The starting design is an antibody Fv that sits across a short loop and the neighbouring helices of a USP8_dimer domain-containing protein from Panagrellus redivivus. All structures and binding outcomes described here are computed, reflecting the predicted quality of the interface without experimental support.

Target sequence: MPLIKVCQSLDSLYNIAMAYLTEKDIEKAFGYFLRFVDAVVEQLPKHPNYSSITPEYNDKLCRRTIHAISTAEKLKTEIFKSYCS

Starting design: VH: DVQLQESGPSLVKPSQTLSLTCSVTGDSVTSQSWSWIRKFPGNRLEYMGFVNRSGSTGYNPSLKSRISITRDTSKNQYYLDLNSVTTEDTATYYCANSKLDYWGQGTLVTVSA VL: DIVLTQSPATLSVTPGNSVSLSCRASQSIESGLHWYQQKSHESPRLLIKYADILESGIPSRFSGSGSGTDFTLSINSVETEDFGMYFCQQNTARISTFGGGTKLEIK

Here is the predicted structure of the unmutated complex.
Amino acid sequence: MPLIKVCQSLDSLYNIAMAYLTEKDIEKAFGYFLRFVDAVVEQLPKHPNYSSITPEYNDKLCRRTIHAISTAEKLKTEIFKSYCS
Amino acid sequence: DVQLQESGPSLVKPSQTLSLTCSVTGDSVTSQSWSWIRKFPGNRLEYMGFVNRSGSTGYNPSLKSRISITRDTSKNQYYLDLNSVTTEDTATYYCANSKLDYWGQGTLVTVSA
Amino acid sequence: DIVLTQSPATLSVTPGNSVSLSCRASQSIESGLHWYQQKSHESPRLLIKYADILESGIPSRFSGSGSGTDFTLSINSVETEDFGMYFCQQNTARISTFGGGTKLEIK
Repeated sequence: MPLIKVCQSLDSLYNIAMAYLTEKDIEKAFGYFLRFVDAVVEQLPKHPNYSSITPEYNDKLCRRTIHAISTAEKLKTEIFKSYCS
Repeated sequence: DVQLQESGPSLVKPSQTLSLTCSVTGDSVTSQSWSWIRKFPGNRLEYMGFVNRSGSTGYNPSLKSRISITRDTSKNQYYLDLNSVTTEDTATYYCANSKLDYWGQGTLVTVSA
Repeated sequence: DIVLTQSPATLSVTPGNSVSLSCRASQSIESGLHWYQQKSHESPRLLIKYADILESGIPSRFSGSGSGTDFTLSINSVETEDFGMYFCQQNTARISTFGGGTKLEIK
């Protein structure tokens, strides 16, 4: 799969997670944030053309990854409180 | 073409529970996430919390020990309960969908002895 | 916790003049900033979504700009019906937050 298609898929995952978060569908938002983080942290670095990612796009991925991790942690806490109450 | 209407008491005494109802028409209460927002005297808005399509809730940390949001699918309504109110809870209360593009008209609740 | 800081708190303007209202986020929210108008005795009304997308039915004299942390709502040639409160709002966190508001009043 071309690197540009992989990057488009990452943008889509993040945008889907954000759409669910806006709607307060926290269970689905949590799942999509985790998929995004896994794709950026575990999958993307294995791409043959990974070194071709621009510094600008990498900065965007870093900001989104930090936001996704922080948000997923907060959503996890809320989901588990609802389940265990 | 969603319509929202708040109802409940306009006056509540300190230490009591403020209970409000939002009646939803034009959509099912289970088809979206629904929120409560309030506006204090002095025009400050505060997002209070939500109940989503699966029935999960999320609450503003400033309120989380005092707030409960529930829904009733048979009446197509959702509810706000705010415990142990003080005069600082005097505000206009709004129901809205969680995208915040549909709002009720608002209901003023005064907390006074 | 994303804090939205609006400035100025009050803006006095003569009808026909243009104004800009500022909203600053405590951390980057990309384009996840929305603008609401609230007139006396009315519910909030969505004006601009996602920083710069005009909501259907809103006059074109309203526009939004910005990305990241600094956002602006502009009203070109203010009309008498535009006076009231303006709020920015974000939905990029689990709990939404609002700015403190800017009151637009007649000079």

Antibody residues are labelled heavy or light and numbered sequentially along each chain. The target loop, K24 and D25, lies at the centre of the site. Heavy F50 and S98 rest against target K24, while heavy N52 and light A93, R94 and S96 form hydrogen bonds with it. The acidic target residues E23, D25 and E27 meet polar and basic groups from the heavy-chain CDRs, and target I26 lies against heavy F50 and S56. Along the helices, light T92 touches target M18 and H67, light E30 pairs with target R64, and light R94 reaches target L75 and E78.

Each variant is made from, and compared with, the best design so far, called the parent.

## Variant 1: heavy R53K

Heavy R53K, in CDR-H2, is predicted to leave binding about the same. The arginine forms salt bridges with target E23 and D25, whereas lysine keeps only the D25 bridge and lies near the like charge of target K28. The bridge to E23 thus appears dispensable. The starting design remains the parent.

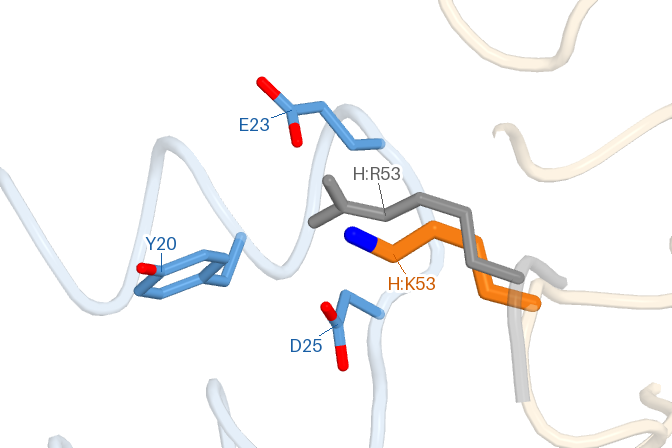
Heavy R53K beside target Y20, E23 and D25, with the old side chain in gray, the new one in orange and target residues in blue. Throughout, dashed lines are the polar contacts of just the one model drawn; the description keeps to bonds found in a majority of the models.

## Variant 2: heavy N52D and light T92E

Together, heavy N52D in CDR-H2 and light T92E in CDR-L3 are predicted to diminish binding. Heavy N52 hydrogen-bonds to target E27 and the K24 backbone, but aspartate only grazes K24. Light E92 hydrogen-bonds to target H67 and gives up the threonine's packing against target M18.

The antibody also shifts. Heavy F50, R53 and S54 lose their respective contacts with target I26, E23 and E27, while heavy K99 gains target T22 and light E30 gains target R63 and H67. Adding negative charge beside an acidic stretch may be unfavorable, although the two effects cannot be separated. Neither replacement is kept.

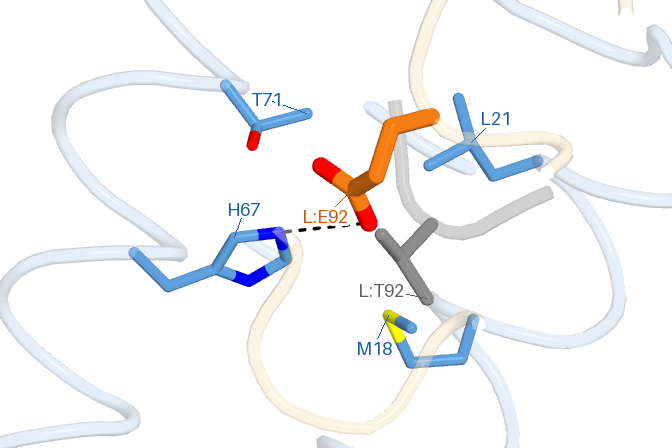
Light T92E with target M18, L21, H67 and T71.

## Variant 3: heavy S33L

The CDR-H1 replacement heavy S33L is predicted to diminish binding sharply. Serine hydrogen-bonds to the backbone of target E23. With leucine, the complex cannot be modelled reliably, so the new contacts are unknown. A plausible reading is that a bulky side chain does not fit so close to the target backbone. Serine stays.

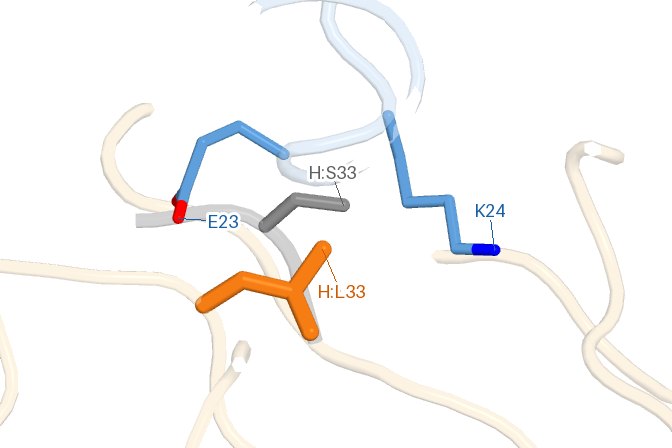
Heavy S33L with target E23 and K24.

## Variant 4: heavy S54R

The CDR-H2 replacement heavy S54R is predicted to boost binding. Where serine offers a hydrogen bond to target E27, arginine forms salt bridges with target D25 and E27 and lies against E27 and K28. Its longer reach across this surface may outweigh the nearby positive charge of target K28, though this comparison does not show that charge is responsible. The variant becomes the parent.

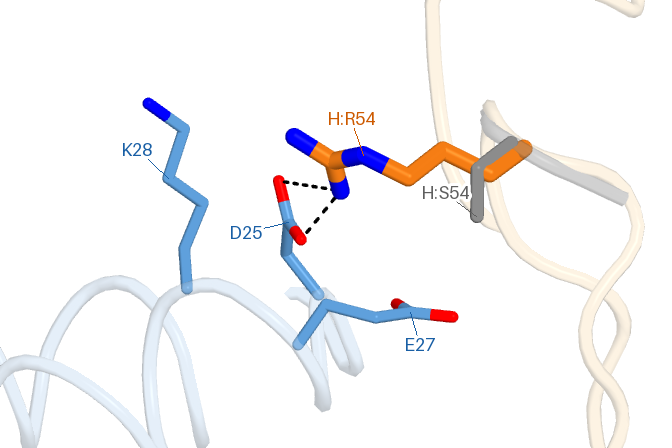
Heavy S54R with target D25, E27 and K28.

## Variant 5: heavy S33D

Heavy S33D is predicted to diminish binding greatly. In the current parent the serine only brushes target E23 and K24, yet aspartate leaves the antibody without a dependable modelled placement. Repulsion from target E23 could contribute, but the similar result with neutral leucine suggests limited room as the shared cause. The replacement is discarded.

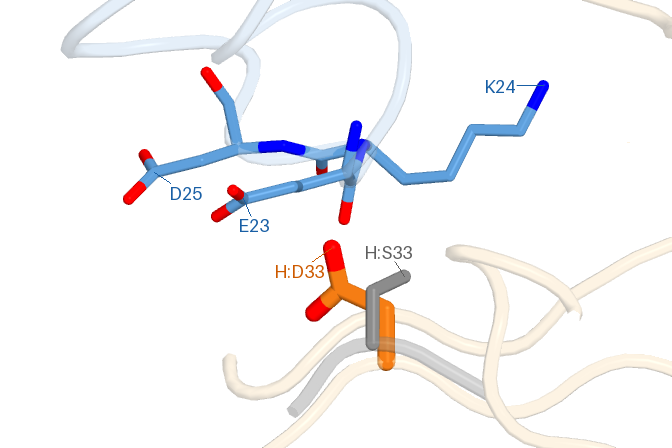
Heavy S33D with target E23, K24 and D25.

## Variant 6: heavy S56G and light T92L

Combining heavy S56G in CDR-H2 with light T92L is predicted to diminish binding. Glycine loses the serine's packing against target I26 and its hydrogen bond to target E27, leaving faint contact with E27 and S82. Light L92 preserves the contact with target M18 and the backbone hydrogen bond to target H67, and adds packing against H67. The contacts point toward the glycine as the cost, but neither replacement is tested alone. The parent is unchanged.

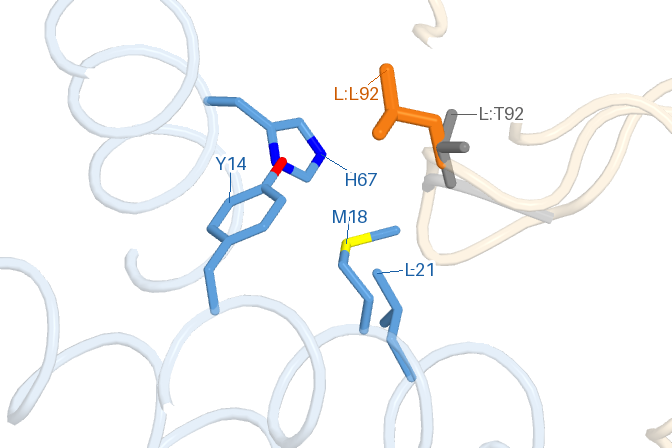
Light T92L with target Y14, M18, L21 and H67.

## Variant 7: light R94L

Light R94L, in CDR-L3, is predicted to boost binding. The arginine lies along target K74, L75 and E78 and forms a salt bridge with E78. Leucine instead settles against target L21 and L75, retaining the backbone hydrogen bond to target K24.

Heavy S33 gains packing against target K24, while light N91, A93 and S96 lose their hydrogen bonds to it. A nonpolar side chain beside the target leucines appears to be worth more than the polar contacts surrendered. Light R94L joins heavy S54R in the parent.

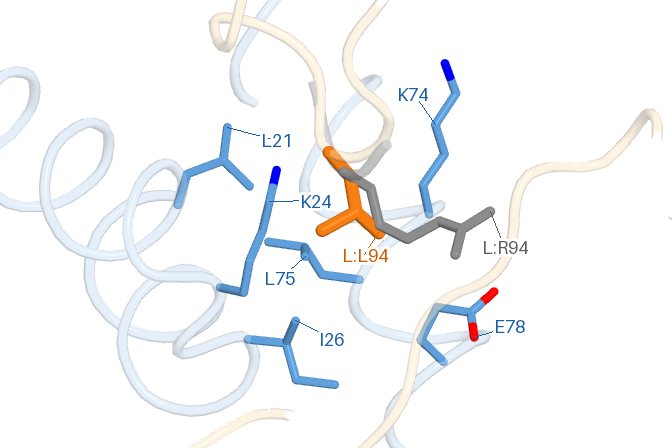
Light R94L with target L21, K24, I26, K74, L75 and E78.

## Variant 8: heavy N52R

Heavy N52R is predicted to diminish binding. Arginine keeps the asparagine's hydrogen bond to the target K24 backbone and adds packing against target I26 and a salt bridge with target E27. Light N91 gains a hydrogen bond to target T22, and light L94 reaches target I26.

However, heavy F50 loses target I26, and heavy R54 loses its bridge to target D25 along with its proximity to K28. The larger side chain may be making its contacts at its neighbours' expense. Asparagine is retained.

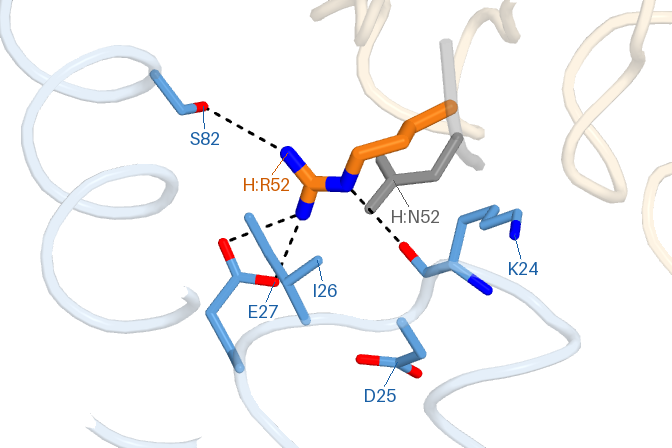
Heavy N52R with target K24, D25, I26, E27 and S82.

## Variant 9: heavy R54E

With heavy R54E, predicted binding is essentially unchanged. The salt bridges to target D25 and E27 disappear, and glutamate sits near the like charge of D25. Heavy S56 also loses target I26 and E27, and light N91 loses target T22. The contacts do not explain this tolerance, which cautions against crediting the earlier gain from arginine to salt bridges alone. The parent keeps heavy R54.

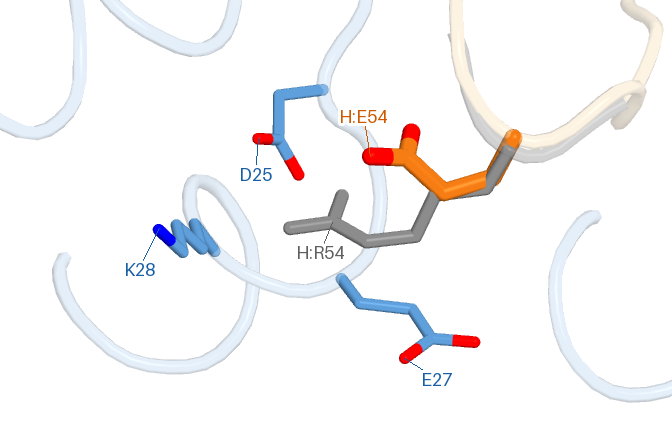
Heavy R54E with target D25, E27 and K28.

## Variant 10: heavy R53I and R54K

Pairing heavy R53I with heavy R54K has little effect on predicted binding. Heavy R53 has no persistent target contact in this parent, and neither does isoleucine. Heavy K54 keeps the salt bridge to target D25 but not that to E27, while light N91 exchanges packing against target T22 for a hydrogen bond to target K24. Both heavy positions seem permissive, and neither replacement is carried forward.

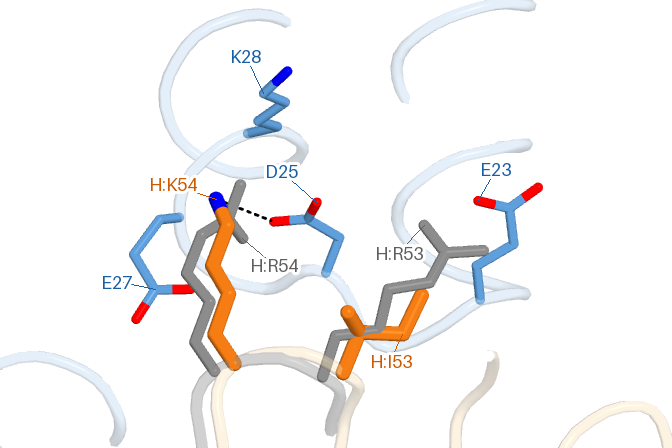
Heavy R53I and R54K with target E23, D25, E27 and K28.

## Variant 11: heavy R54K

On its own, heavy R54K is predicted to leave binding much as it is. Lysine only skims target D25 and E27, where arginine forms salt bridges. Also lost are the hydrogen bond from heavy S56 to target E27 and the packing of heavy K99 and light N91 against target E23 and T22, respectively. As with glutamate, the outcome does not follow the contact losses. The parent stands.

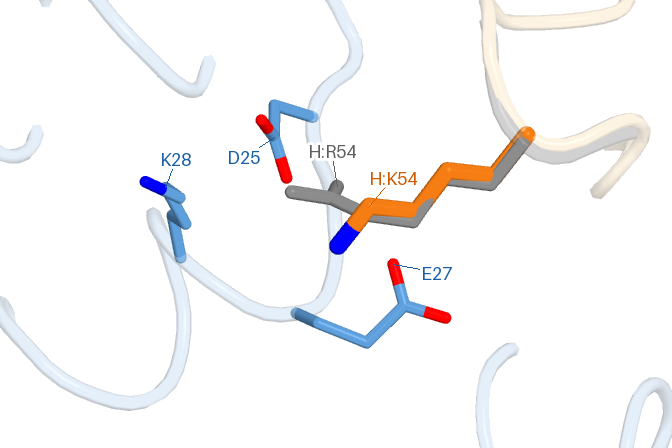
Heavy R54K with target D25, E27 and K28.

## Variant 12: heavy S98R

Heavy S98R, in CDR-H3, is predicted to diminish binding. Serine rests against target K24, whereas arginine lies against target E23 without forming a salt bridge. Heavy K99 loses its own packing against E23, and light N91 loses target T22. A long side chain may disturb the close fit around the target loop, even with an opposite charge nearby. The variant is set aside.

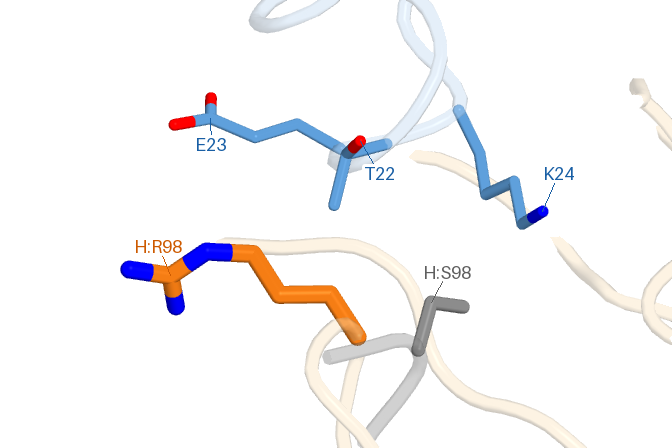
Heavy S98R with target T22, E23 and K24.

## Variant 13: heavy T57N

The CDR-H2 replacement heavy T57N makes no appreciable difference to predicted binding. Threonine has only glancing contact with target E78, and asparagine is similarly marginal near target I26, E78 and S82. This fits a position at the rim, where neither side chain contributes much. Threonine remains.

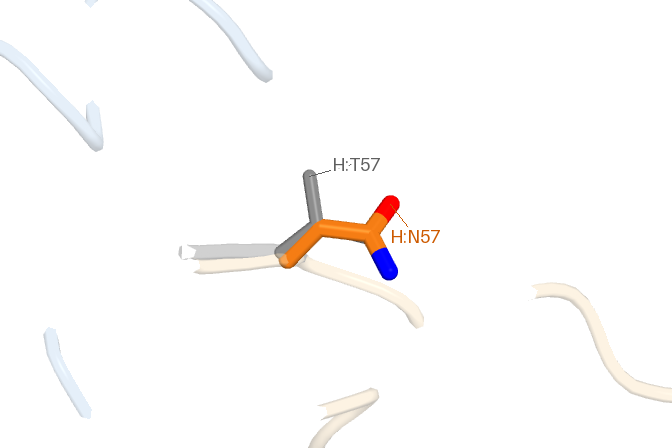
Heavy T57N, with no target residue near enough to be drawn.

## Variant 14: heavy S33G

With heavy S33G, predicted binding holds steady. The serine's packing against target K24 gives way to slight contact with target E23, and heavy S98 gains packing against E23. Set beside leucine and aspartate, glycine suggests that small size matters more here than the serine hydroxyl. The parent keeps serine.

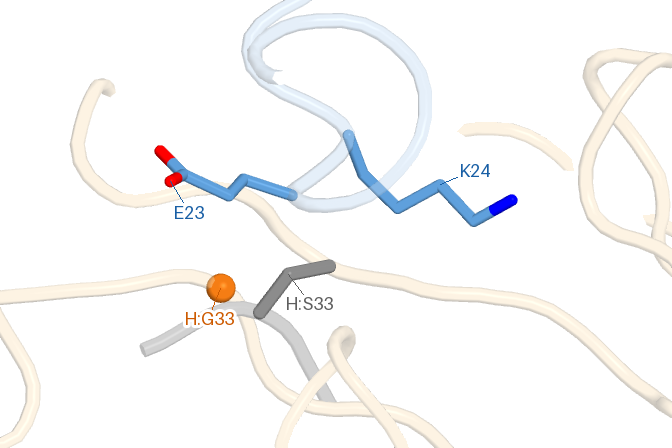
Heavy S33G with target E23 and K24.

## Variant 15: heavy S56T and S98A

Together, heavy S56T and heavy S98A are predicted to boost binding. Threonine preserves the packing against target I26 and the hydrogen bond to target E27 while adding a methyl group. Alanine keeps the contact with target K24 and also rests against target E23. Both replacements add modest nonpolar character that may improve the fit, but their shares of the gain are unresolved. Both are kept.

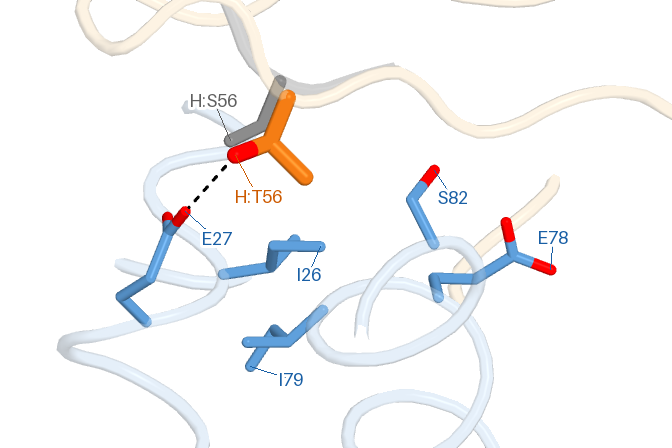
Heavy S56T with target I26, E27, E78, I79 and S82.

## Final design and target preferences

The best design overall is variant 15, carrying heavy S54R, S56T and S98A and light R94L. Its interface is modelled with confidence, and its predicted binding is far better than that of the starting design.

Final design: VH: DVQLQESGPSLVKPSQTLSLTCSVTGDSVTSQSWSWIRKFPGNRLEYMGFVNRRGTTGYNPSLKSRISITRDTSKNQYYLDLNSVTTEDTATYYCANAKLDYWGQGTLVTVSA VL: DIVLTQSPATLSVTPGNSVSLSCRASQSIESGLHWYQQKSHESPRLLIKYADILESGIPSRFSGSGSGTDFTLSINSVETEDFGMYFCQQNTALISTFGGGTKLEIK

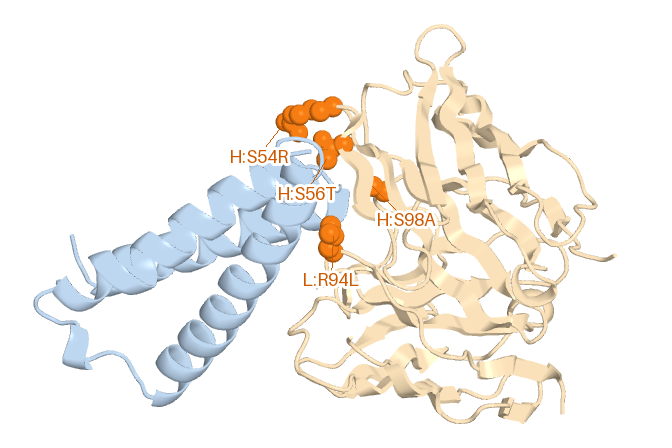
The whole final complex, with the target in pale blue, the antibody in pale orange and side chains that differ from the start as orange spheres.

The predictions favor a binder that fits closely around target E23 to E27. They favor small residues beside target E23 and K24: serine or glycine at heavy 33, and alanine or serine at heavy 98. Heavy F50 covers target K24 and I26, and heavy N52 supplies neutral hydrogen bonds to the K24 backbone and E27. At heavy 56, a small hydroxyl-bearing side chain serves both target I26 and E27, with threonine preferred when accompanied by heavy A98.

On the light chain, the predictions favor leucine at position 94, against target L21 and L75. Light T92 remains against target M18 and H67, although its alternatives are tested only in pairs. Salt bridges from heavy K99 to target E23 and from light E30 to target R63 and R64 are present in the final model, as are hydrogen bonds from heavy T57 to target K81, but their importance is untested.

Arginine is favored over serine at heavy 54, yet lysine and glutamate do about as well in a later parent, and heavy 53 is also tolerant. The predictions disfavor leucine or aspartate at heavy 33, arginine at heavy 52 or 98 and, less certainly, aspartate at heavy 52 or glycine at heavy 56. Close to the target loop, they favor a compact fit over added charge.